Biochemist: How does a binder grip a hydrophobic pocket whose rim is studded with charges? That is the problem posed by our target, a nuclear transport factor 2 family protein from Streptomyces.

The target sequence is: MSQEHEDVSAAIDGELRLMDPAVRLSRSIAETLLDPEFVEIGASGRRWTYEEVLIALPDLDGGGADSPRYEPSGMTGVVLGPGLVHLTYETVIGGDRARRSSLWRRRAGETSWRMYYHQATPVPAGEEPRDRAPSDSG

The starting minibinder, 69 residues long, is: SEEARRELLALLRRYPPERAAREIVRRAESGGFRYVIAAFRIVREYRERFSPEFLRDFYRWVHRDYSPL

This is the structural model for those sequences.
Amino acid sequence: MSQEHEDVSAAIDGELRLMDPAVRLSRSIAETLLDPEFVEIGASGRRWTYEEVLIALPDLDGGGADSPRYEPSGMTGVVLGPGLVHLTYETVIGGDRARRSSLWRRRAGETSWRMYYHQATPVPAGEEPRDRAPSDSG
Amino acid sequence: SEEARRELLALLRRYPPERAAREIVRRAESGGFRYVIAAFRIVREYRERFSPEFLRDFYRWVHRDYSPL
Repeated sequence: MSQEHEDVSAAIDGELRLMDPAVRLSRSIAETLLDPEFVEIGASGRRWTYEEVLIALPDLDGGGADSPRYEPSGMTGVVLGPGLVHLTYETVIGGDRARRSSLWRRRAGETSWRMYYHQATPVPAGEEPRDRAPSDSG
Repeated sequence: SEEARRELLALLRRYPPERAAREIVRRAESGGFRYVIAAFRIVREYRERFSPEFLRDFYRWVHRDYSPL
């Protein structure tokens, strides 16, 4: 496998791990997947920093069976440069659709990939999911 | 915070369960992130006081508007 394929695969694996309730409930695990300079603009428009995310995840995902689960689709990755992968994808969670973009970073001298940026854009009700359209009108 | 927790517990004690649920959500919306976290903890701790319908709606609301990632 190519280095680019390995880099994209590592970023995708990290993204999927951050959707796992067991990871989201564990600060010690989740903090290994986020870059210390991490920022997110969530689906509501709220800006989240590294520390805010790590404080919030265990509380907000602690609902167990009552917490909604991610259904990701259309995960696509591109290497934008050394140690930098851009992922795009969609999720359905709790009946809400969002299109998402993230940047994953591997810092010089390190072997691990960490999420550097994430943004979620809500998809208005009634739009067809891109990965289910009969044809791409793009 | 302890302040947010005390305030939200007071709502739970003051009102019948269905009204307490609405008042807790309203206060959390106005109080920002700190109050949302406190509300989530209280709803989880006292879940038997709330209807299954409210619990589903509450967790969905928290995730949609206040959960990262």

Structural biologist: The binder lays its third and fourth helices against the rim and tucks its tail into the pocket. All structures and binding effects here are computed rather than measured, so they may be mistaken.

Biochemist: What happens with binder Pro68 to Asp? That tail proline rests against target Trp48, Val53, Ala56 and Leu57.

Structural biologist: Predicted affinity is about the same, so proline stays. The pose shifts, and the aspartate's backbone hydrogen-bonds to target Glu40, Arg100 and His118, perhaps offsetting lost packing and repulsion from Glu40.

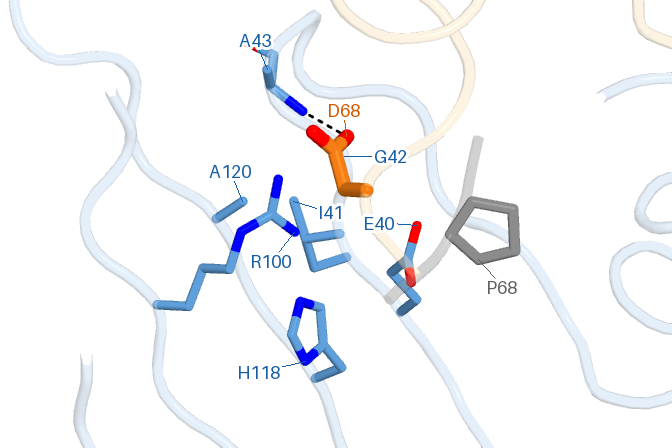
Pro68 to Asp, with the old side chain gray, the new one orange, and target residues including Glu40, Arg100 and His118 blue. Only one of the repeated predictions is pictured each time, with dashes for its possible hydrogen bonds; only those that persist from model to model count as bonds in the text.

Biochemist: And Phe40 to Tyr with Leu69 to Phe? Phe40 touches target Asp59 and Leu60; Leu69 sits among target Leu18, Phe38, Met115 and His118.

Structural biologist: The candidate ranks about level, and neither substitution is kept. Tyrosine adds hydrogen bonds to the target backbone, while phenylalanine retains most of the hydrophobic pocket contacts.

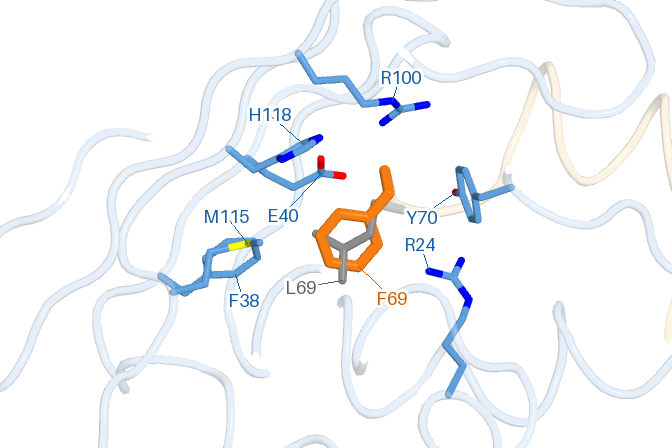
Leu69 to Phe, with target Phe38, Met115 and His118.

Biochemist: What about Asp65 to Tyr with Pro68 to Gln? Asp65's backbone bonds to target Ser44, and the proline covers the patch around target Trp48.

Structural biologist: Predicted affinity hardly moves, so the start stands. Tyrosine keeps the backbone bond. In a shifted pose, glutamine trades hydrophobic packing for hydrogen bonds to target Tyr70 and Arg100.

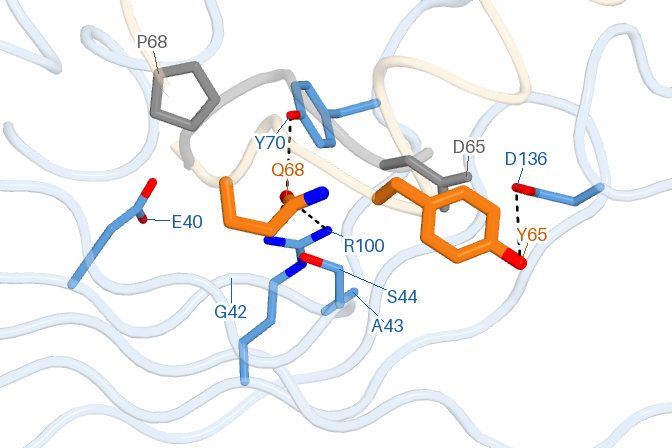
Asp65 to Tyr and Pro68 to Gln, with target Ser44, Tyr70 and Arg100.

Biochemist: Suppose we change Phe40 to Leu, where the ring meets target Asp59 and Leu60?

Structural biologist: Predicted affinity rises, making this the best design so far. Leucine touches only Asp59, so the contacts don't explain the gain; a smaller side chain may simply fit more easily.

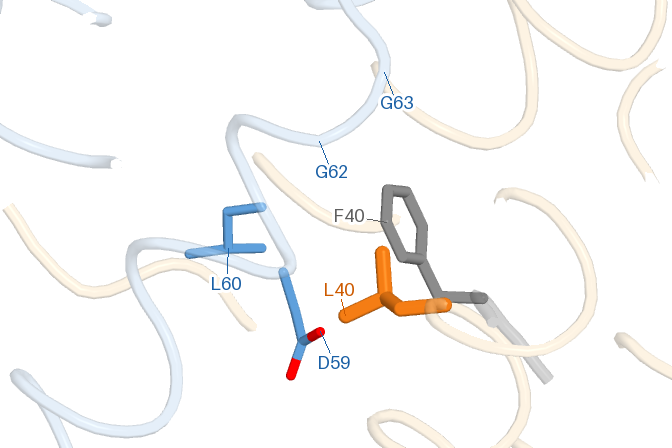
Phe40 to Leu, with target Asp59 and Leu60.

Biochemist: Carrying Leu40 forward, what does Arg44 to Val do? The arginine forms a salt bridge with target Asp59 and touches Gly62.

Structural biologist: This is expected to be a weaker binder. Valine still reaches Gly62 but cannot pair with the acid, which probably accounts for the loss.

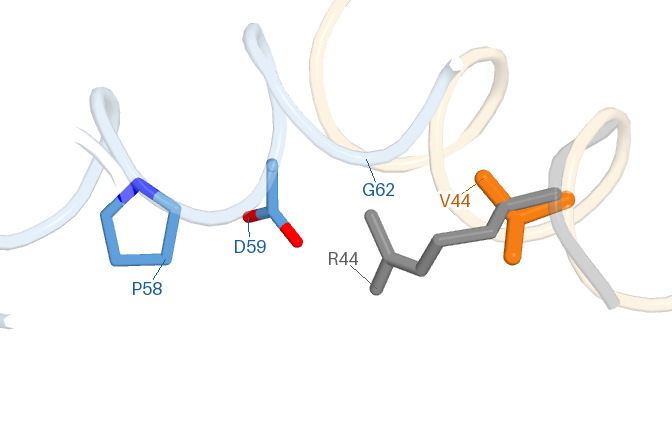
Arg44 to Val, with target Asp59 and Gly62.

Biochemist: How about Phe33 to Pro with Tyr59 to Arg? Phe33 leans on target Arg46 and Trp48, and Tyr59 on target Gly63, Asp66 and Ser67.

Structural biologist: Predicted affinity falls sharply. Proline keeps only the Arg46 contact, and arginine merely grazes the loop that tyrosine covers. This pair alone cannot apportion the blame.

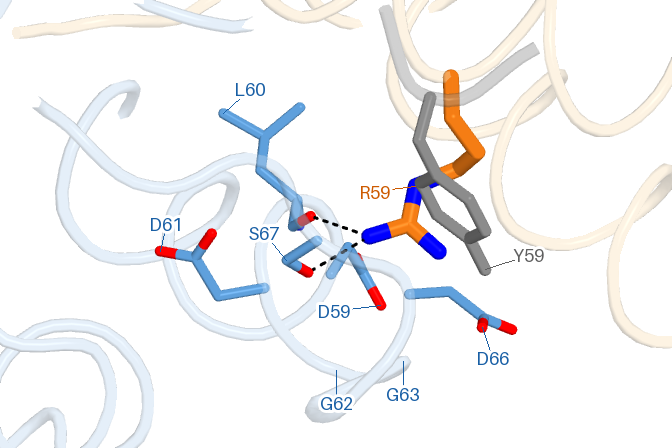
Tyr59 to Arg, with target Gly63, Asp66 and Ser67.

Biochemist: And Pro68 to Phe with Leu69 to Trp? The proline now touches target Trp48, Val53, Ala56 and Leu60, while the leucine occupies the pocket.

Structural biologist: That candidate ranks lower. Phenylalanine contacts just target Glu40 and Val53, and tryptophan leaves target Phe38 for Glu15 and Met19. Two large rings may be too bulky together.

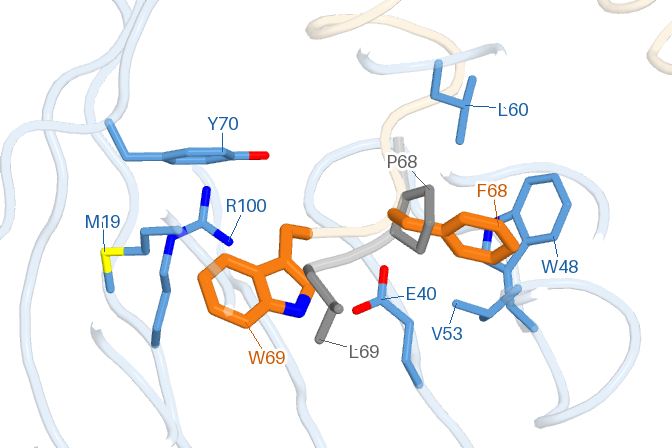
Pro68 to Phe and Leu69 to Trp, with target Met19, Glu40 and Val53.

Biochemist: Take Arg41 to Leu with Leu69 to Lys. Arg41 pairs with target Asp59, and Leu69 nestles against target Leu18, Phe38 and Met115.

Structural biologist: Predicted affinity is far lower. The salt bridge disappears, and lysine gives up those hydrophobic partners and lies near target Arg24. A positive charge in the pocket is plausibly costly.

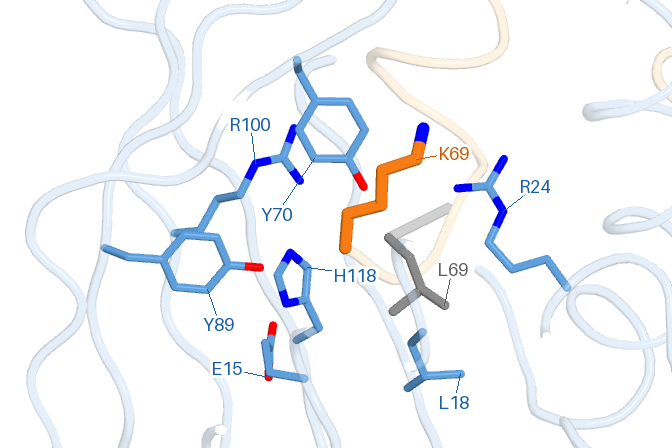
Leu69 to Lys, with target Leu18, Arg24 and Tyr70.

Biochemist: What of Arg41 to Asp alone, reversing the charge that pairs with target Asp59?

Structural biologist: Predicted affinity is essentially unchanged, and arginine stays. Aspartate makes no lasting contact, so this bridge seems dispensable. That casts suspicion on the lysine in the previous candidate.

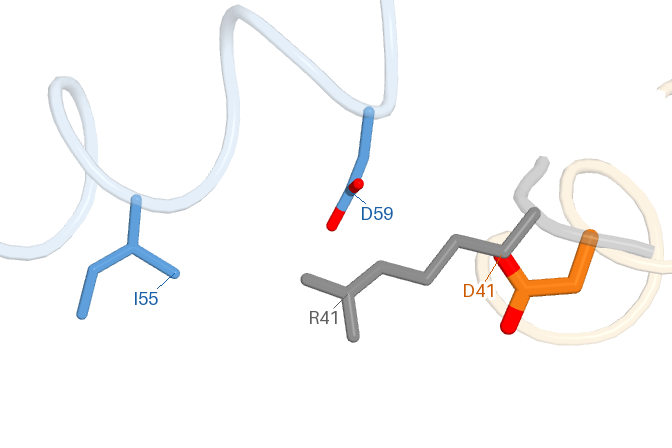
Arg41 to Asp, with target Ile55 and Asp59.

Biochemist: And Tyr59 to Arg by itself, where the ring covers target Gly63, Asp66 and Ser67?

Structural biologist: Predicted affinity decreases steeply. Arginine hydrogen-bonds to Ser67, but the ring's packing is gone, and binder Leu55 loses touch with Asp66. Covering this loop apparently matters more than offering it an opposite charge.

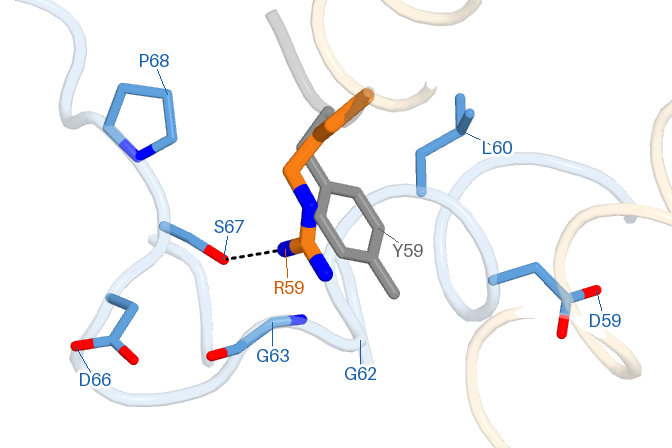
Tyr59 to Arg, with target Gly63, Asp66, Ser67 and Pro68.

Biochemist: What follows from Ile37 to Glu with Leu69 to Tyr? Ile37 touches target Ala56, and Leu69 the pocket lining.

Structural biologist: The pair ranks lower. Glutamate lands near target Asp59, where repulsion is likely. Tyrosine hydrogen-bonds to target Glu15 and Tyr89 but loses Phe38 and Leu57. Either substitution could be responsible.

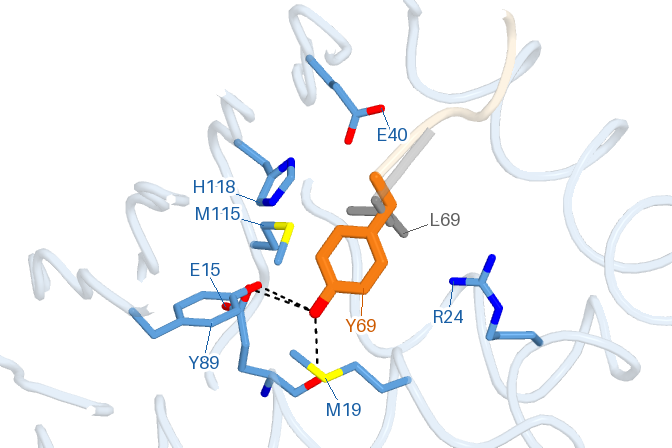
Leu69 to Tyr, with target Glu15, Met19 and Tyr89.

Biochemist: How does Tyr66 to Lys fare? The tyrosine only brushes target Trp48.

Structural biologist: Predicted affinity holds about steady, and lysine is not adopted. It too just skims Trp48, so one marginal contact seems to replace another.

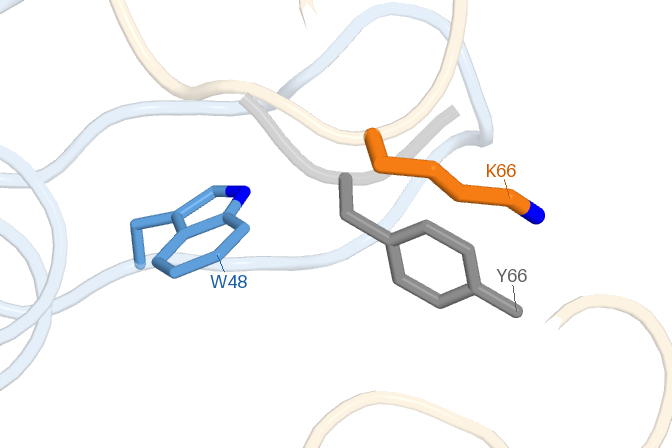
Tyr66 to Lys, with target Trp48.

Biochemist: Consider Tyr59 to Gln with Pro68 to Phe. The old residues lie on the target's Asp66 loop and Trp48 patch, respectively.

Structural biologist: Predicted affinity falls. Glutamine touches Asp66 and bonds to target Ser67 but misses Gly63. Phenylalanine enters the pocket and reaches target Phe38, which binder Leu69 loses, suggesting that the neighbours compete for space.

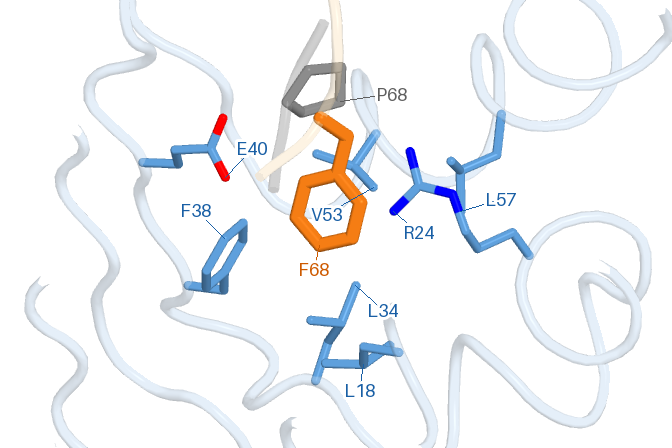
Pro68 to Phe, with target Leu18, Leu34 and Phe38.

Biochemist: And Pro68 to Leu, against target Trp48, Val53, Ala56 and Leu60?

Structural biologist: It ranks about the same, so proline remains. Leucine covers much the same surface, exchanging Ala56 for target Leu57, apparently an even trade.

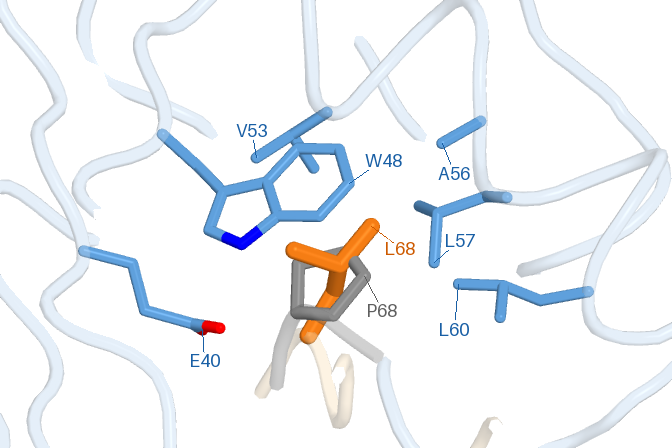
Pro68 to Leu, with target Trp48, Val53 and Leu57.

Biochemist: What does Phe33 to Pro do alone, where the ring meets target Arg46 and Trp48?

Structural biologist: Predicted affinity increases, and this becomes the best design so far. Proline keeps both partners and adds target Glu52. Binder Val36 and Ile37 now reach Trp48, and binder Glu29 makes a backbone hydrogen bond to Arg46, so the compact residue may let the helix settle closer. Its earlier pairing probably suffers from Tyr59 to Arg.

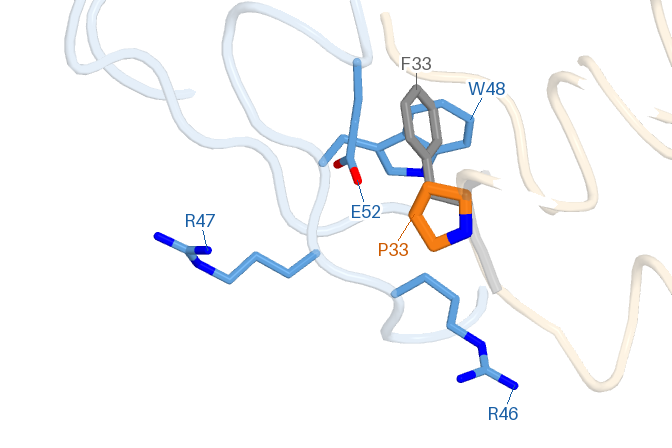
Phe33 to Pro, with target Arg46, Trp48 and Glu52.

Biochemist: With Pro33 and Leu40 in place, what about Tyr66 to Glu and Pro68 to Ile? Tyr66 now lies against target Ser44 and Arg46; Pro68 touches target Trp48, Val53 and Ala56.

Structural biologist: This is expected to be a much stronger binder, and both substitutions carry forward. Glutamate forms a salt bridge with Arg46 and hydrogen-bonds to Ser44 and Trp48. Isoleucine contacts target Trp48, Val53, Leu57 and Leu60, with backbone bonds to Arg24 and Glu40. Charge pairing and hydrophobic fit may both contribute, but neither substitution is isolated.

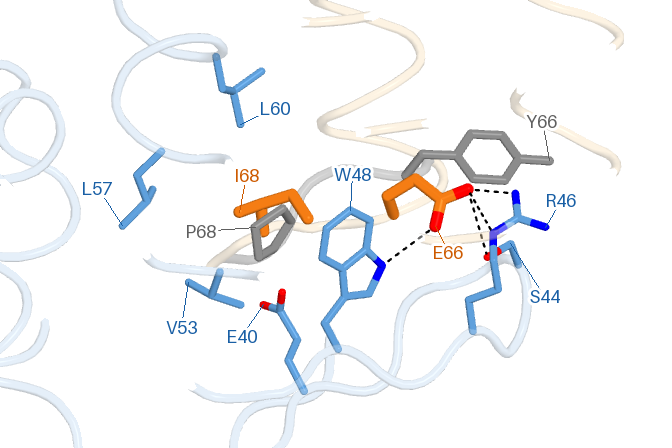
Tyr66 to Glu and Pro68 to Ile, with target Ser44, Arg46, Trp48 and Leu57.

Biochemist: And Arg60 to Tyr with Glu66 to Leu? The old residues form salt bridges with target Asp96 and Arg46, respectively.

Structural biologist: The candidate ranks far lower. Tyrosine rests on target Pro68 and Gly94, and leucine on target Trp48 and Leu60. That packing apparently cannot make up for two lost bridges and their accompanying hydrogen bonds.

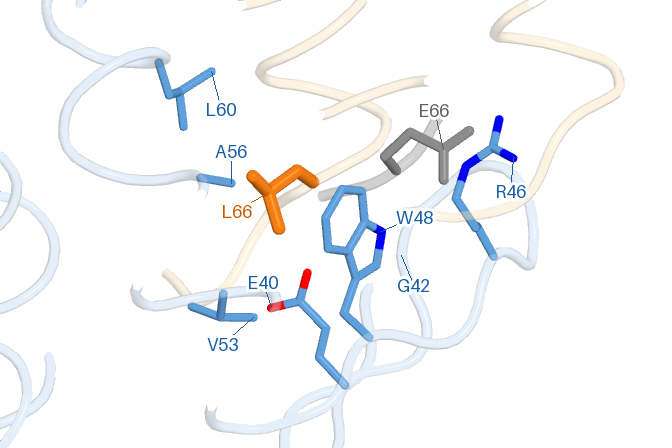
Glu66 to Leu, with target Arg46, Trp48 and Leu60.

Biochemist: What about Glu66 to Met with Leu69 to Arg? Glu66 holds target Ser44, Arg46 and Trp48, while Leu69 fills the pocket.

Structural biologist: Predicted affinity decreases. Methionine finds hydrophobic partners but forfeits the salt bridge. Arginine bonds to target Tyr70, yet leaves the nonpolar lining and approaches target Arg100, a like charge. Both changes could hurt.

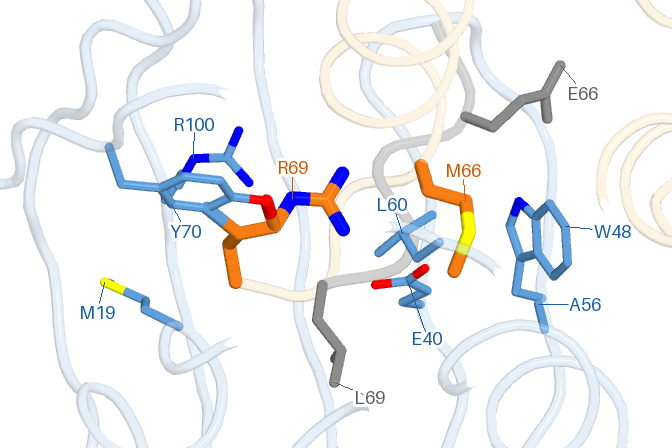
Glu66 to Met and Leu69 to Arg, with target Trp48, Tyr70 and Arg100.

Biochemist: And Arg56 to Lys, where the arginine scarcely reaches target Asp66?

Structural biologist: There is no appreciable change in predicted affinity, so arginine stays. Lysine settles against Asp66 with the same charge, at what seems a peripheral position.

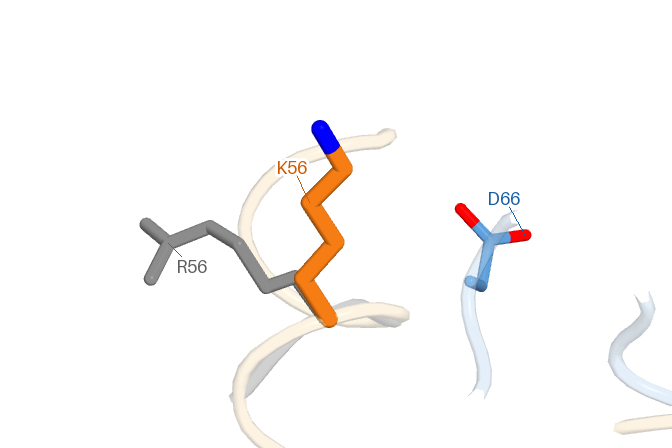
Arg56 to Lys, with target Asp66.

Biochemist: Which design ranks highest overall?

Structural biologist: The one combining Phe33 to Pro, Phe40 to Leu, Tyr66 to Glu and Pro68 to Ile. Its predicted affinity is far higher than the start's, and its interface is modelled with confidence.

Its sequence is: SEEARRELLALLRRYPPERAAREIVRRAESGGPRYVIAALRIVREYRERFSPEFLRDFYRWVHRDESIL

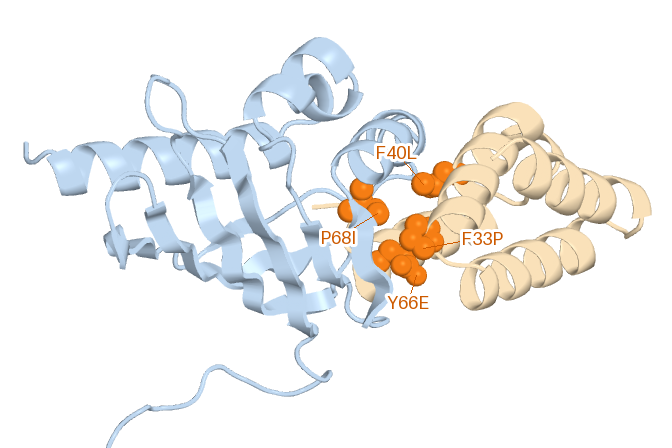
The final complex, with the target pale blue, the binder pale orange and side chains that differ from the start as orange spheres.

Biochemist: So what does this target want from a binder?

Structural biologist: The predictions favor a moderately sized hydrophobic tail, with binder Leu69 in the pocket and Ile68 beside it. Position 68 tolerates several side chains, though both candidates with phenylalanine there rank lower. At 69, phenylalanine appears acceptable, whereas lysine, arginine, tyrosine and tryptophan look best avoided, on the evidence of paired substitutions only.

Along the rim, they favor compact Pro33 and Leu40 over phenylalanines, but keep the binder's Tyr59 ring over the target's Asp66 loop. They also favor specific charge pairs: binder Arg44 with target Asp59 and, judging from paired changes, binder Glu66 with target Arg46 and binder Arg60 with target Asp96. Binder Arg41 seems free to vary, but trading those other pairs for uncharged packing, or replacing Tyr59 with arginine, goes with lower predicted affinity.